Target, a helix-turn-helix domain-containing protein from the Terrabacteria group: MTGALATQVRRLSSDLSLSQEELAALVGTSARTVARWAAGEASPQRLARQRLLELFAVGERLKNVLKPEDANLWIFTPNRLLEYDTPAERIGKGQFRDVLALIEALAEGVVL

Starting nanobody, numbered sequentially along the chain: QVQLVESGGGLVQAGGSLRLSCAASGYTSGIVFMGWFRQAPGKEREGVAAMSRSGDSPLYADSVKGRFTISRDKGKNTVYLQMDSLKPEDTATYYCAALSYTDDGGFTTQWGQGTQVTVSS

Predicted starting complex, target first:
């Protein structure tokens, strides 16, 4: 569990070009905690684990559509289809369904 | 927490250039993203250009690629939009936006008041 989770955390960061601070904010924790997850030195508690699993799903979908640096910009850019919330704001509120639907639209050729 | 002040708008002839500035003040160390949006009368607001705090890969709307350049100063508290080869279609109110971390571990977006750009033919 801990080793597989650590690998997934590192992969997510690479696939979406996320700093530890950015990933921490998306999950609602500290950068130090994210660093410990990535190093296999800690396991997430219940809520953070749920958010991480949802975020892994977002990352898997998005990496097939955008290169890492473009994915990073997309996540943090206000989006008209989210009433100018960013995908990051929606993720931070636990609204992953809205973000996943938007990724499907992006995959079908919807532009910025 | 973060305040954004745009400047540099004005009236310019088609083919001309303008440089917009967006100065951020307050708790700027938490800024993750800054970008430019525009809204013309009767149209929806649209993204123009964006860059991340750490990124060297700016994103541009197709309609401005090759004509507009987003950049930032060394302190990363001010972003610029260099607008060259301006067209009447670029006439709009231009808004700066910044996404920042919040104290409770989330994000919030701040918008500037906007600066008017008018391109006459």
């Amino acid at each position: 569990m801990t080793g597989a989770l650590a690998t997934q955390v590192r992969r997510l960061s690479s696939d979406l070009s996320l700093s530890q601070e950015e990933l921490a904010a998306l999950v609602g924790t500290s950068a130090r905690t994210v660093a410990r997850w990535a190093a296999g030195e800690a396991s997430p508690q219940r809520l953070a684990r749920q958010r991480l699993l949802e975020l892994f799903a977002v990352g898997e979908r998005l990496k097939n559509v955008l290169k890492p640096e473009d994915a990073n910009l997309w996540i943090f850019t206000p989006n008209r289809l989210l009433e100018y919330d960013t995908p990051a704001e929606r993720i931070g509120k636990g609204q992953f369904r809205d973000v996943l639907a938007l990724i499907e639209a992006l995959a079908e050729g919807v532009v910025l | 927490q973060v305040q954004l002040v745009e400047s540099g708008g004005g009236l310019v002839q088609a083919g001309g250039s303008l440089r917009l500035s967006c100065a951020a003040s307050g708790y700027t160390s938490g800024i993750v993203f800054m970008g430019w949006f525009r809204q013309a009368p009767g149209k929806e607001r649209e993204g123009v250009a964006a860059m991340s705090r750490s990124g060297d890969s700016p994103l541009y709307a197709d309609s401005v690629k090759g004509r507009f350049t987003i950049s930032r100063d060394k302190g990363k508290n001010t972003v610029y939009l260099q607008m060259d080869s301006l067209k009447p279609e670029d006439t709009a109110t231009y808004y700066c936006a910044a996404l920042s971390y919040t104290d409770d571990g989330g994000f919030t977006t701040q918008w500037g008041q906007g600066t008017q750009v008018t391109v006459s033919s």

All structures and outcomes here are model predictions, and none comes from an experiment.

## Design 1

In the p.Ser52Asn, p.Thr108Lys variant, predicted recognition of the target is poorer. In the starting nanobody, Ser52 in CDR2 only grazes target Asn72 and Leu73, and Thr108 in CDR3 grazes target Glu89. The variant has no reliable pose, which such light contacts don't explain. The starting sequence remains the working design.

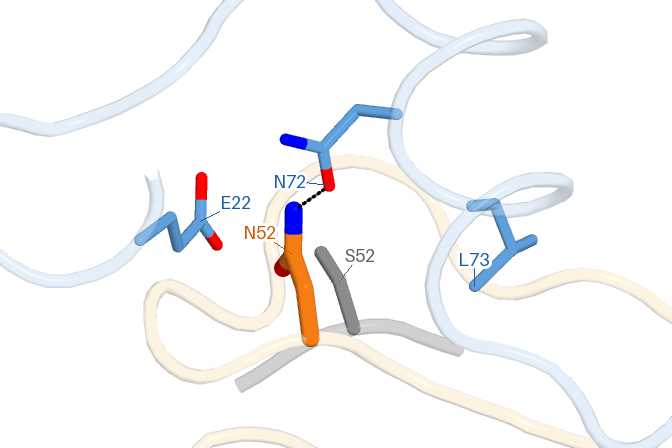
Close-up of p.Ser52Asn near target Glu22, Asn72 and Leu73, with the old side chain gray, the new one orange and target residues blue. Only one of the repeated predictions is pictured each time, with dashes for its possible hydrogen bonds; the text follows the consensus of the predictions, so the two can differ.

## Design 2

Here's my read on p.Ser52Asn, p.Pro58Thr and p.Leu99Gln: a gain in predicted affinity. Asn52 now rests against target Leu73, and Thr58 brushes it. In CDR3, Gln99 keeps leucine's packing with target Phe76, Thr86 and Glu89 and adds a hydrogen bond to Thr86, so an amide seems to suit this partly polar patch. The binder's Ser57 also gains hydrogen bonds to the target's Glu69 backbone and Asp70. No single substitution can claim the credit, and all three enter the working design.

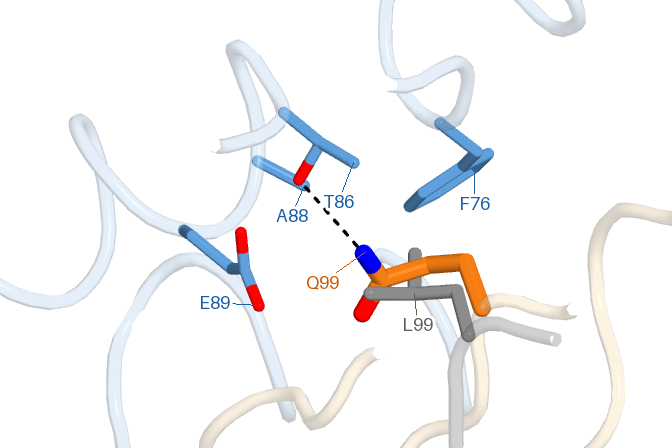
Close-up of p.Leu99Gln with target Phe76, Thr86, Ala88 and Glu89.

## Design 3

Together, p.Phe33Leu, p.Leu59Phe and p.Gln99Asp are predicted to impair binding severely. In the working design, Phe33 in CDR1 covers target Leu73, Phe76, Thr77 and Pro78, while Leu59 in CDR2 meets target Leu112. The variant cannot be placed with confidence. Aspartate is shorter than glutamine and would put a negative charge near target Glu89, which may contribute. None of the three is kept.

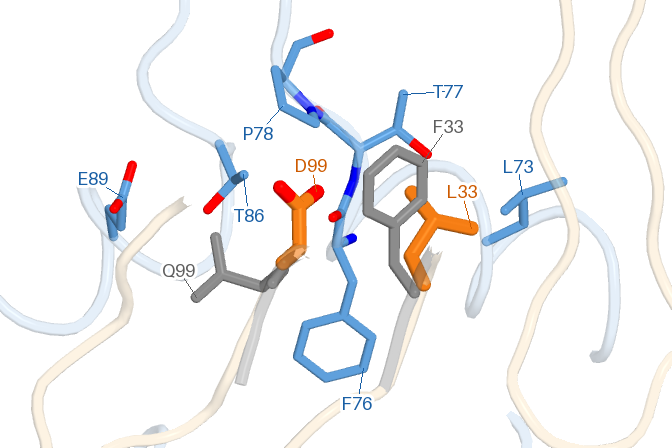
Close-up of p.Phe33Leu and p.Gln99Asp, overlaid on the earlier pose, with target Leu73, Phe76, Thr86 and Glu89.

## Design 4

My guess from the modelling is that p.Phe33Tyr, p.Ser57Glu and p.Thr108Ile weaken binding greatly. No dependable pose emerges. Glu57 would replace a small hydrogen-bonding side chain with a carboxylate beside target Glu69 and Asp70, so repulsion is plausible. Tyr33 also brings a hydroxyl to a largely nonpolar patch, while Ile108 changes only a marginal contact. The working design stands.

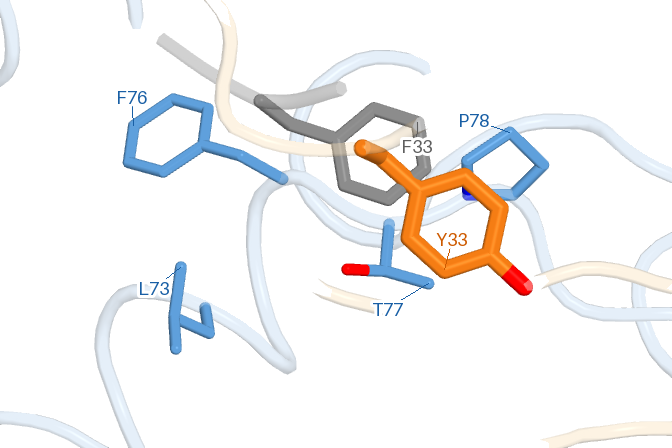
Close-up of p.Phe33Tyr with target Leu73, Phe76, Thr77 and Pro78.

## Design 5

Binding-wise, the p.Thr58Val, p.Gln99Arg variant is predicted to be badly impaired. Thr58 has little contact to lose, whereas Gln99 is both packed and hydrogen-bonded to the target. Arginine might seem attractive near target Glu89, but it could be too long for the space by Phe76 and Thr86. With no trustworthy pose, that remains an inference. Both substitutions are dropped.

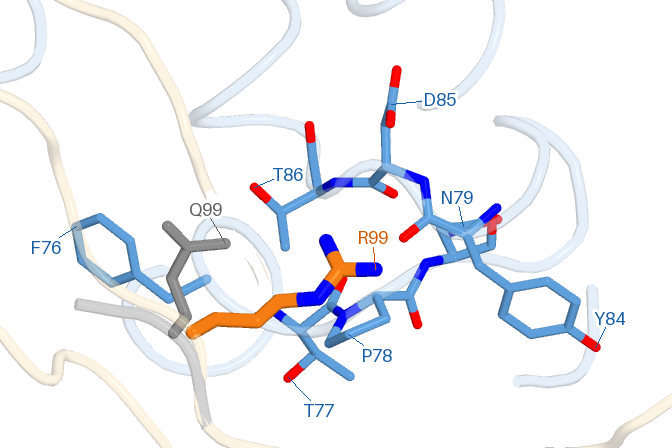
Close-up of p.Gln99Arg, overlaid on the earlier pose, with target Phe76, Pro78, Tyr84 and Thr86.

## Design 6

In the p.Asp56Gly, p.Phe107Ile variant, computed recognition of the target is much poorer. Asp56 in CDR2 only skims target Glu69, but Phe107 in CDR3 sits against a nonpolar cluster of target Ala25, Leu26, Phe76 and Ala88. A smaller, branched isoleucine may not fill that space as a flat ring does. The pose becomes uncertain, and the working design stays.

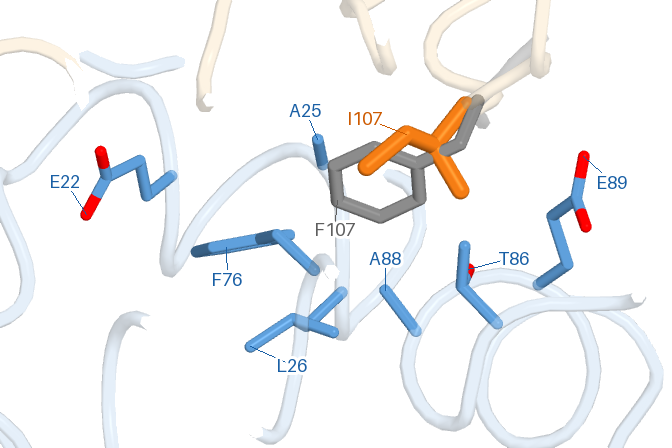
Close-up of p.Phe107Ile, overlaid on the earlier pose, with target Ala25, Leu26, Phe76 and Ala88.

## Design 7

My read on p.Ser57Asn with p.Phe107Met is a large loss in predicted affinity. Methionine is nonpolar but lacks the rigid face that Phe107 offers the target, and the bulkier Asn57 may disturb the fit at target Glu69 and Asp70. The model finds no convincing pose to separate these explanations, and neither substitution is retained.

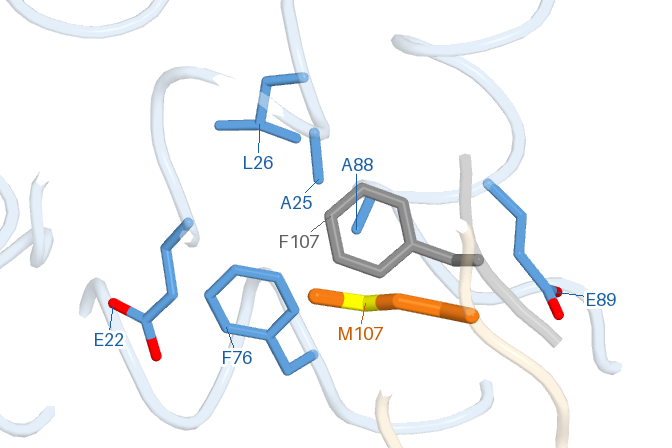
Close-up of p.Phe107Met with target Ala25, Leu26, Phe76 and Ala88.

## Design 8

The pair p.Tyr101Arg and p.Thr108Glu is expected to impair binding sharply. Tyr101 in CDR3 lies against target Glu21 and Ala25, and arginine trades its ring for a flexible, charged chain. Glu108 would put an acid beside target Glu89. Either could be why the variant lacks a reliable pose, and both are left behind.

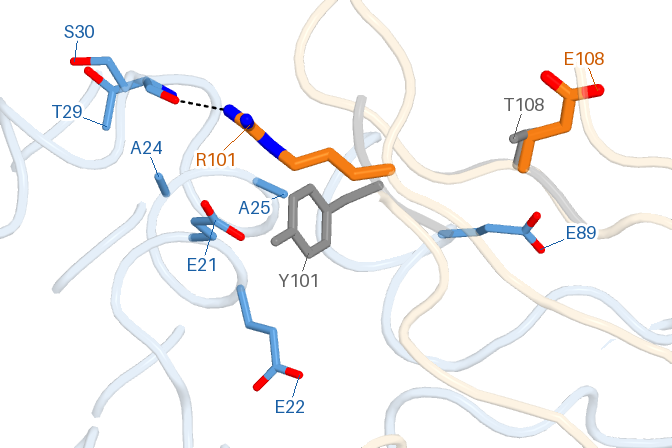
Close-up of p.Tyr101Arg and p.Thr108Glu with target Glu21, Glu22, Ala25 and Glu89.

## Design 9

Going by the predictions, my guess is that p.Tyr101Ser, p.Gly105Lys and p.Phe107Gly weaken binding drastically. They strip CDR3 of two rings that rest on the target helix around Ala25, and add a long side chain where Gly105 just reaches that residue. Losing so much packing surface plausibly explains why no firm pose is found. The working design is unchanged.

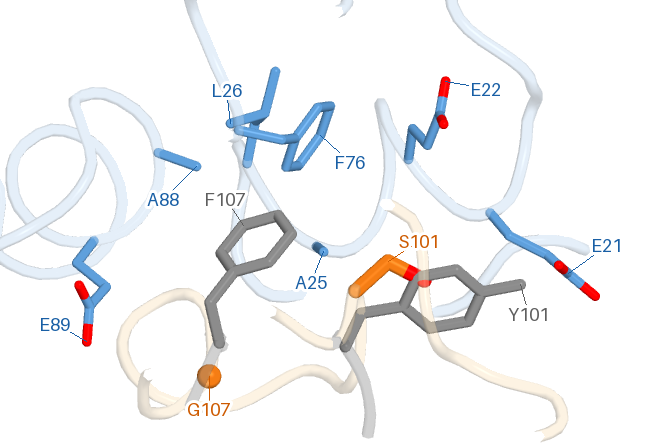
Close-up of p.Phe107Gly and p.Tyr101Ser with target Glu21, Ala25, Leu26 and Phe76.

## Design 10

For binding, the p.Ser57Thr, p.Gly105Phe, p.Thr109Pro variant is modelled as heavily impaired. Thr109 in CDR3 hydrogen-bonds to target Glu89 through both backbone and side chain, and proline has neither a backbone NH nor a hydroxyl. Phe105 adds bulk near target Ala25, while Thr57 adds only a methyl group. The variant has no credible pose to assign blame from, and it is set aside.

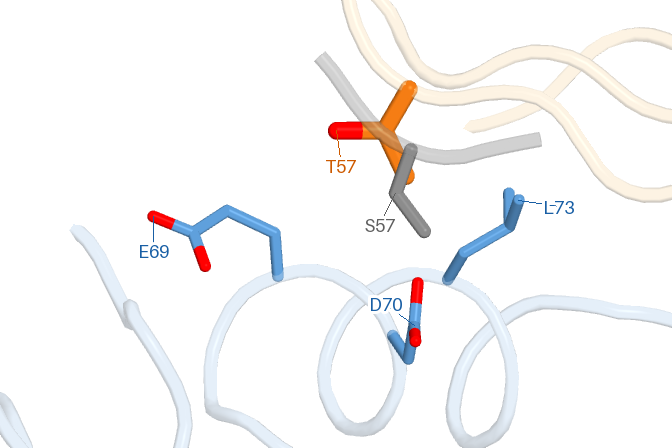
Close-up of p.Ser57Thr with target Glu69, Asp70 and Leu73.

## Design 11

With p.Asn52His and p.Tyr101Phe, predicted recognition of the target is poorer. His52 puts a ring where asparagine meets target Leu73, and Phe101 removes only a hydroxyl from the side chain lying on target Glu21 and Ala25. The pose is no longer dependable, and the old contacts don't reveal why. Neither goes forward.

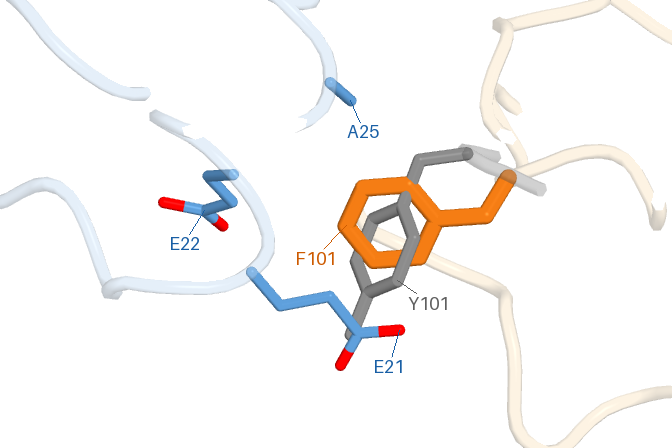
Close-up of p.Tyr101Phe with target Glu21, Glu22 and Ala25.

## Design 12

Here's my read on p.Phe33Val with p.Asp104Ser: probably a gain in computed affinity. Val33 keeps target Leu73 and Phe76 but lets go of Thr77 and Pro78, so the ring is evidently dispensable. The binder's Leu59 gains packing on target Leu73 as Asn52 loses it. Position 104 in CDR3 has no steady contact either way, though shedding an acid may help against this acidic surface. Both substitutions join the working design.

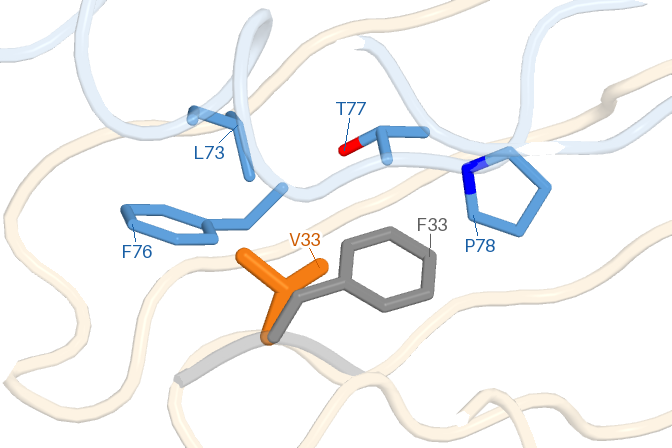
Close-up of p.Phe33Val with target Leu73, Phe76, Thr77 and Pro78.

## Design 13

Combined, p.Leu59Ile, p.Gln99Glu and p.Gly105Asn probably impair binding a great deal, according to the model. Glutamate has glutamine's shape, but it loses the amide donor near target Thr86 and adds charge near Glu89. Ile59 reshapes the contact with target Leu73, and Asn105 adds bulk by target Ala25. No confident placement results, and the working design carries on without them.

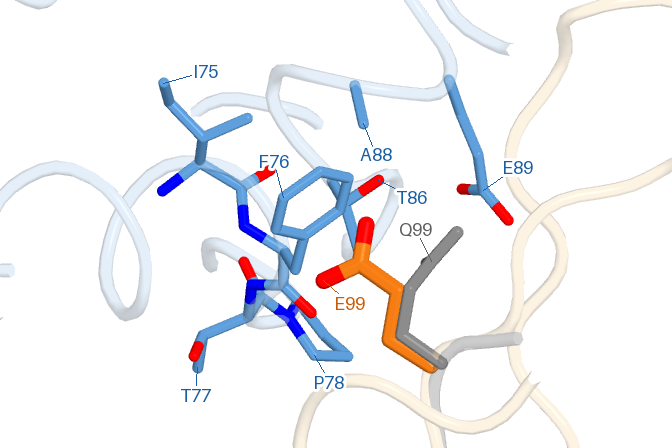
Close-up of p.Gln99Glu, overlaid on the earlier pose, with target Phe76, Thr86 and Glu89.

## Design 14

My guess is that p.Val33Asn and p.Ser57Leu weaken predicted binding considerably. Asn33 sets a polar amide against target Leu73 and Phe76, while Leu57 puts a larger, greasy side chain by target Glu69 and Asp70. Each looks mismatched to its surroundings, although the variant yields no reliable pose to confirm it. Both are discarded.

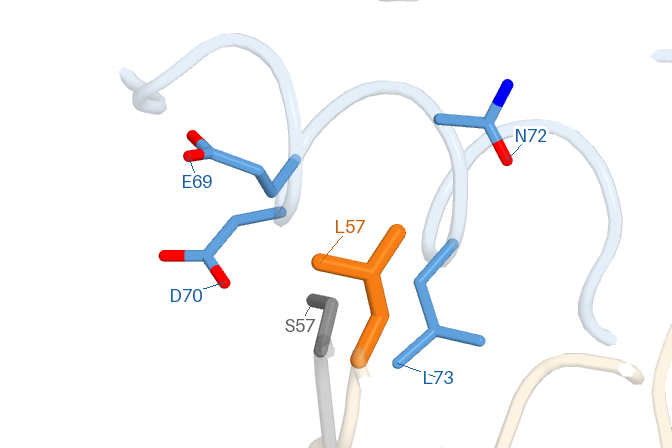
Close-up of p.Ser57Leu with target Glu69, Asp70, Asn72 and Leu73.

## Design 15

Binding-wise, the p.Ser57Thr, p.Tyr101Leu variant is predicted to be improved. Thr57 gives up serine's hydrogen bonds and packs with target Glu69, Asp70 and Leu73. Leu101 loses the hydrogen bond that tyrosine makes to target Glu21 in the working design, but lies against both Glu21 and Glu22. The binder's Phe107 gains contact with target Glu89, while Thr109 loses its backbone bond there.

Packing may be making up for the lost bonds, and Thr57 now looks an unlikely culprit in design 10. Both substitutions are carried forward.

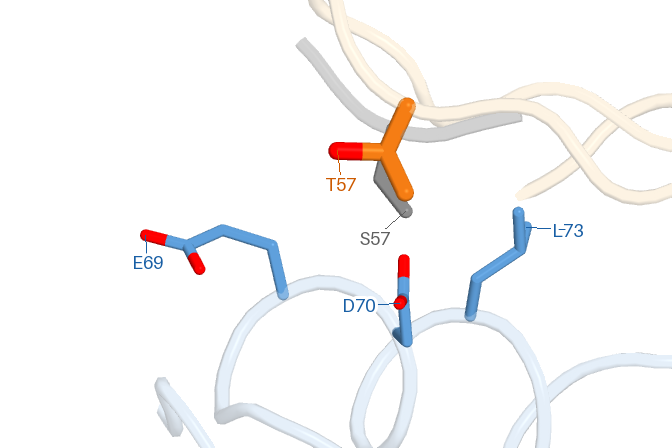
Close-up of p.Ser57Thr beside target Glu69, Asp70 and Leu73.

## Design 16

In the p.Ser100Leu, p.Asp103Glu variant, modelled recognition of the target is better. Neither CDR3 position holds a steady target contact before or after. Nearby, Gln99 gains a hydrogen bond to target Glu89 and Thr109 recovers its backbone bond, while Phe107 stops packing on that residue. An indirect effect on the loop's shape is a reasonable inference. The working design takes both.

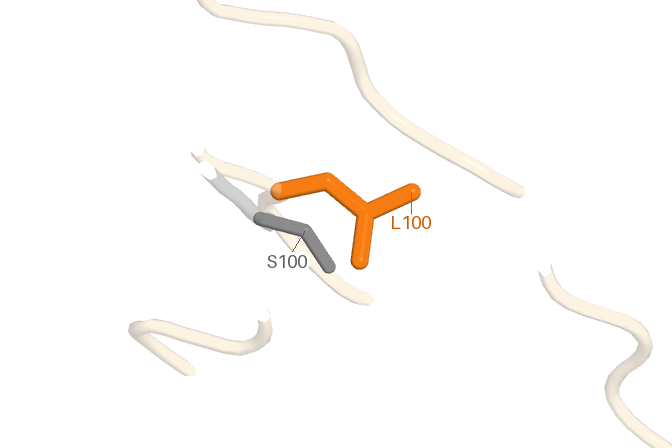
Close-up of p.Ser100Leu, with no target residue near enough to be drawn.

## Design 17

My read on p.Ser54Ala with p.Thr108Lys is probably no real difference in predicted affinity. Position 54 in CDR2 stays off the interface, and Lys108 only brushes target Glu89, as threonine does, without forming a salt bridge. The framework's Glu44 loses its packing on target Arg80. The working design stays as it is.

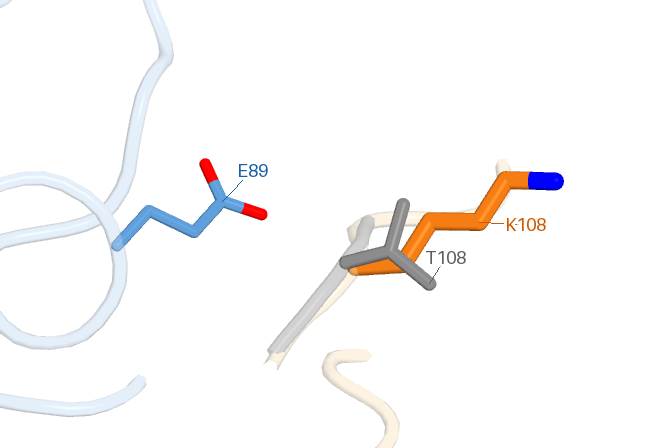
Close-up of p.Thr108Lys with target Glu89.

## Design 18

Together, p.Val33Ala, p.Arg53Lys and p.Ser54Ala probably improve modelled binding. Ala33 retains only a light touch on target Leu73 and Phe76, and positions 53 and 54 make no steady contact. However, the binder's Ala50 now packs with target Thr77, and Leu59 with target Asp70. A smaller residue 33 may let CDR2 settle closer, though no variant tests it alone. All three are kept.

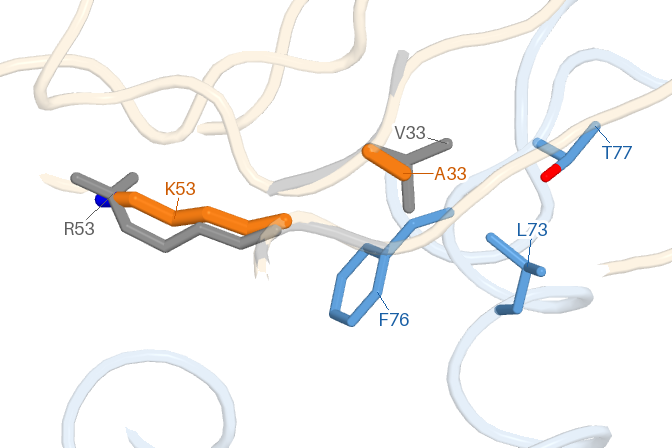
Close-up of p.Val33Ala and p.Arg53Lys with target Leu73, Phe76 and Thr77.

## What the predictions favor

Design 18 is the best overall, predicted to bind far better than the start and with a confidently modelled interface: QVQLVESGGGLVQAGGSLRLSCAASGYTSGIVAMGWFRQAPGKEREGVAAMNKAGDTTLYADSVKGRFTISRDKGKNTVYLQMDSLKPEDTATYYCAAQLLTESGGFTTQWGQGTQVTVSS

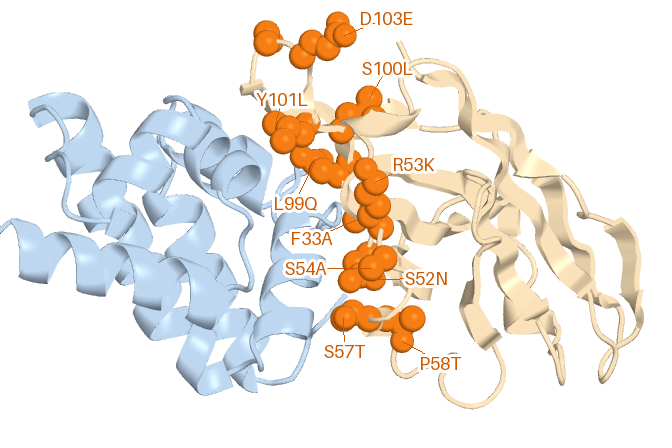
The whole final complex, with the target pale blue, the binder pale orange and side chains that differ from the start as orange spheres.

The predictions favor nonpolar packing around target Phe76 and Leu73. The binder's Phe107 supplies a ring for the cluster of Ala25, Leu26, Phe76 and Ala88, and Val32 also meets Phe76. Leu59 reaches target Asp70, Leu73, Trp74, Val111 and Leu112. Small residues suit the nearby positions: alanine at 33 and 50, and threonine at 57. Leucine is enough at 101, against target Glu21.

Among polar contacts, they favor a neutral amide at 99, bonding to target Thr86 and Glu89, and Thr109 bonding to Glu89. The framework contributes too, although these positions are never varied: Phe37 and Trp111 rest on target Pro78, Glu44 forms a salt bridge with Arg80, and Arg45 bonds through its backbone to Tyr84.

Since every design changes several residues at once, the warnings are tentative. The predictions argue against a charge at 99, losing the ring at 107, larger or acidic side chains at 57, polar ones at 33, anything replacing glycine at 105, and proline at 109.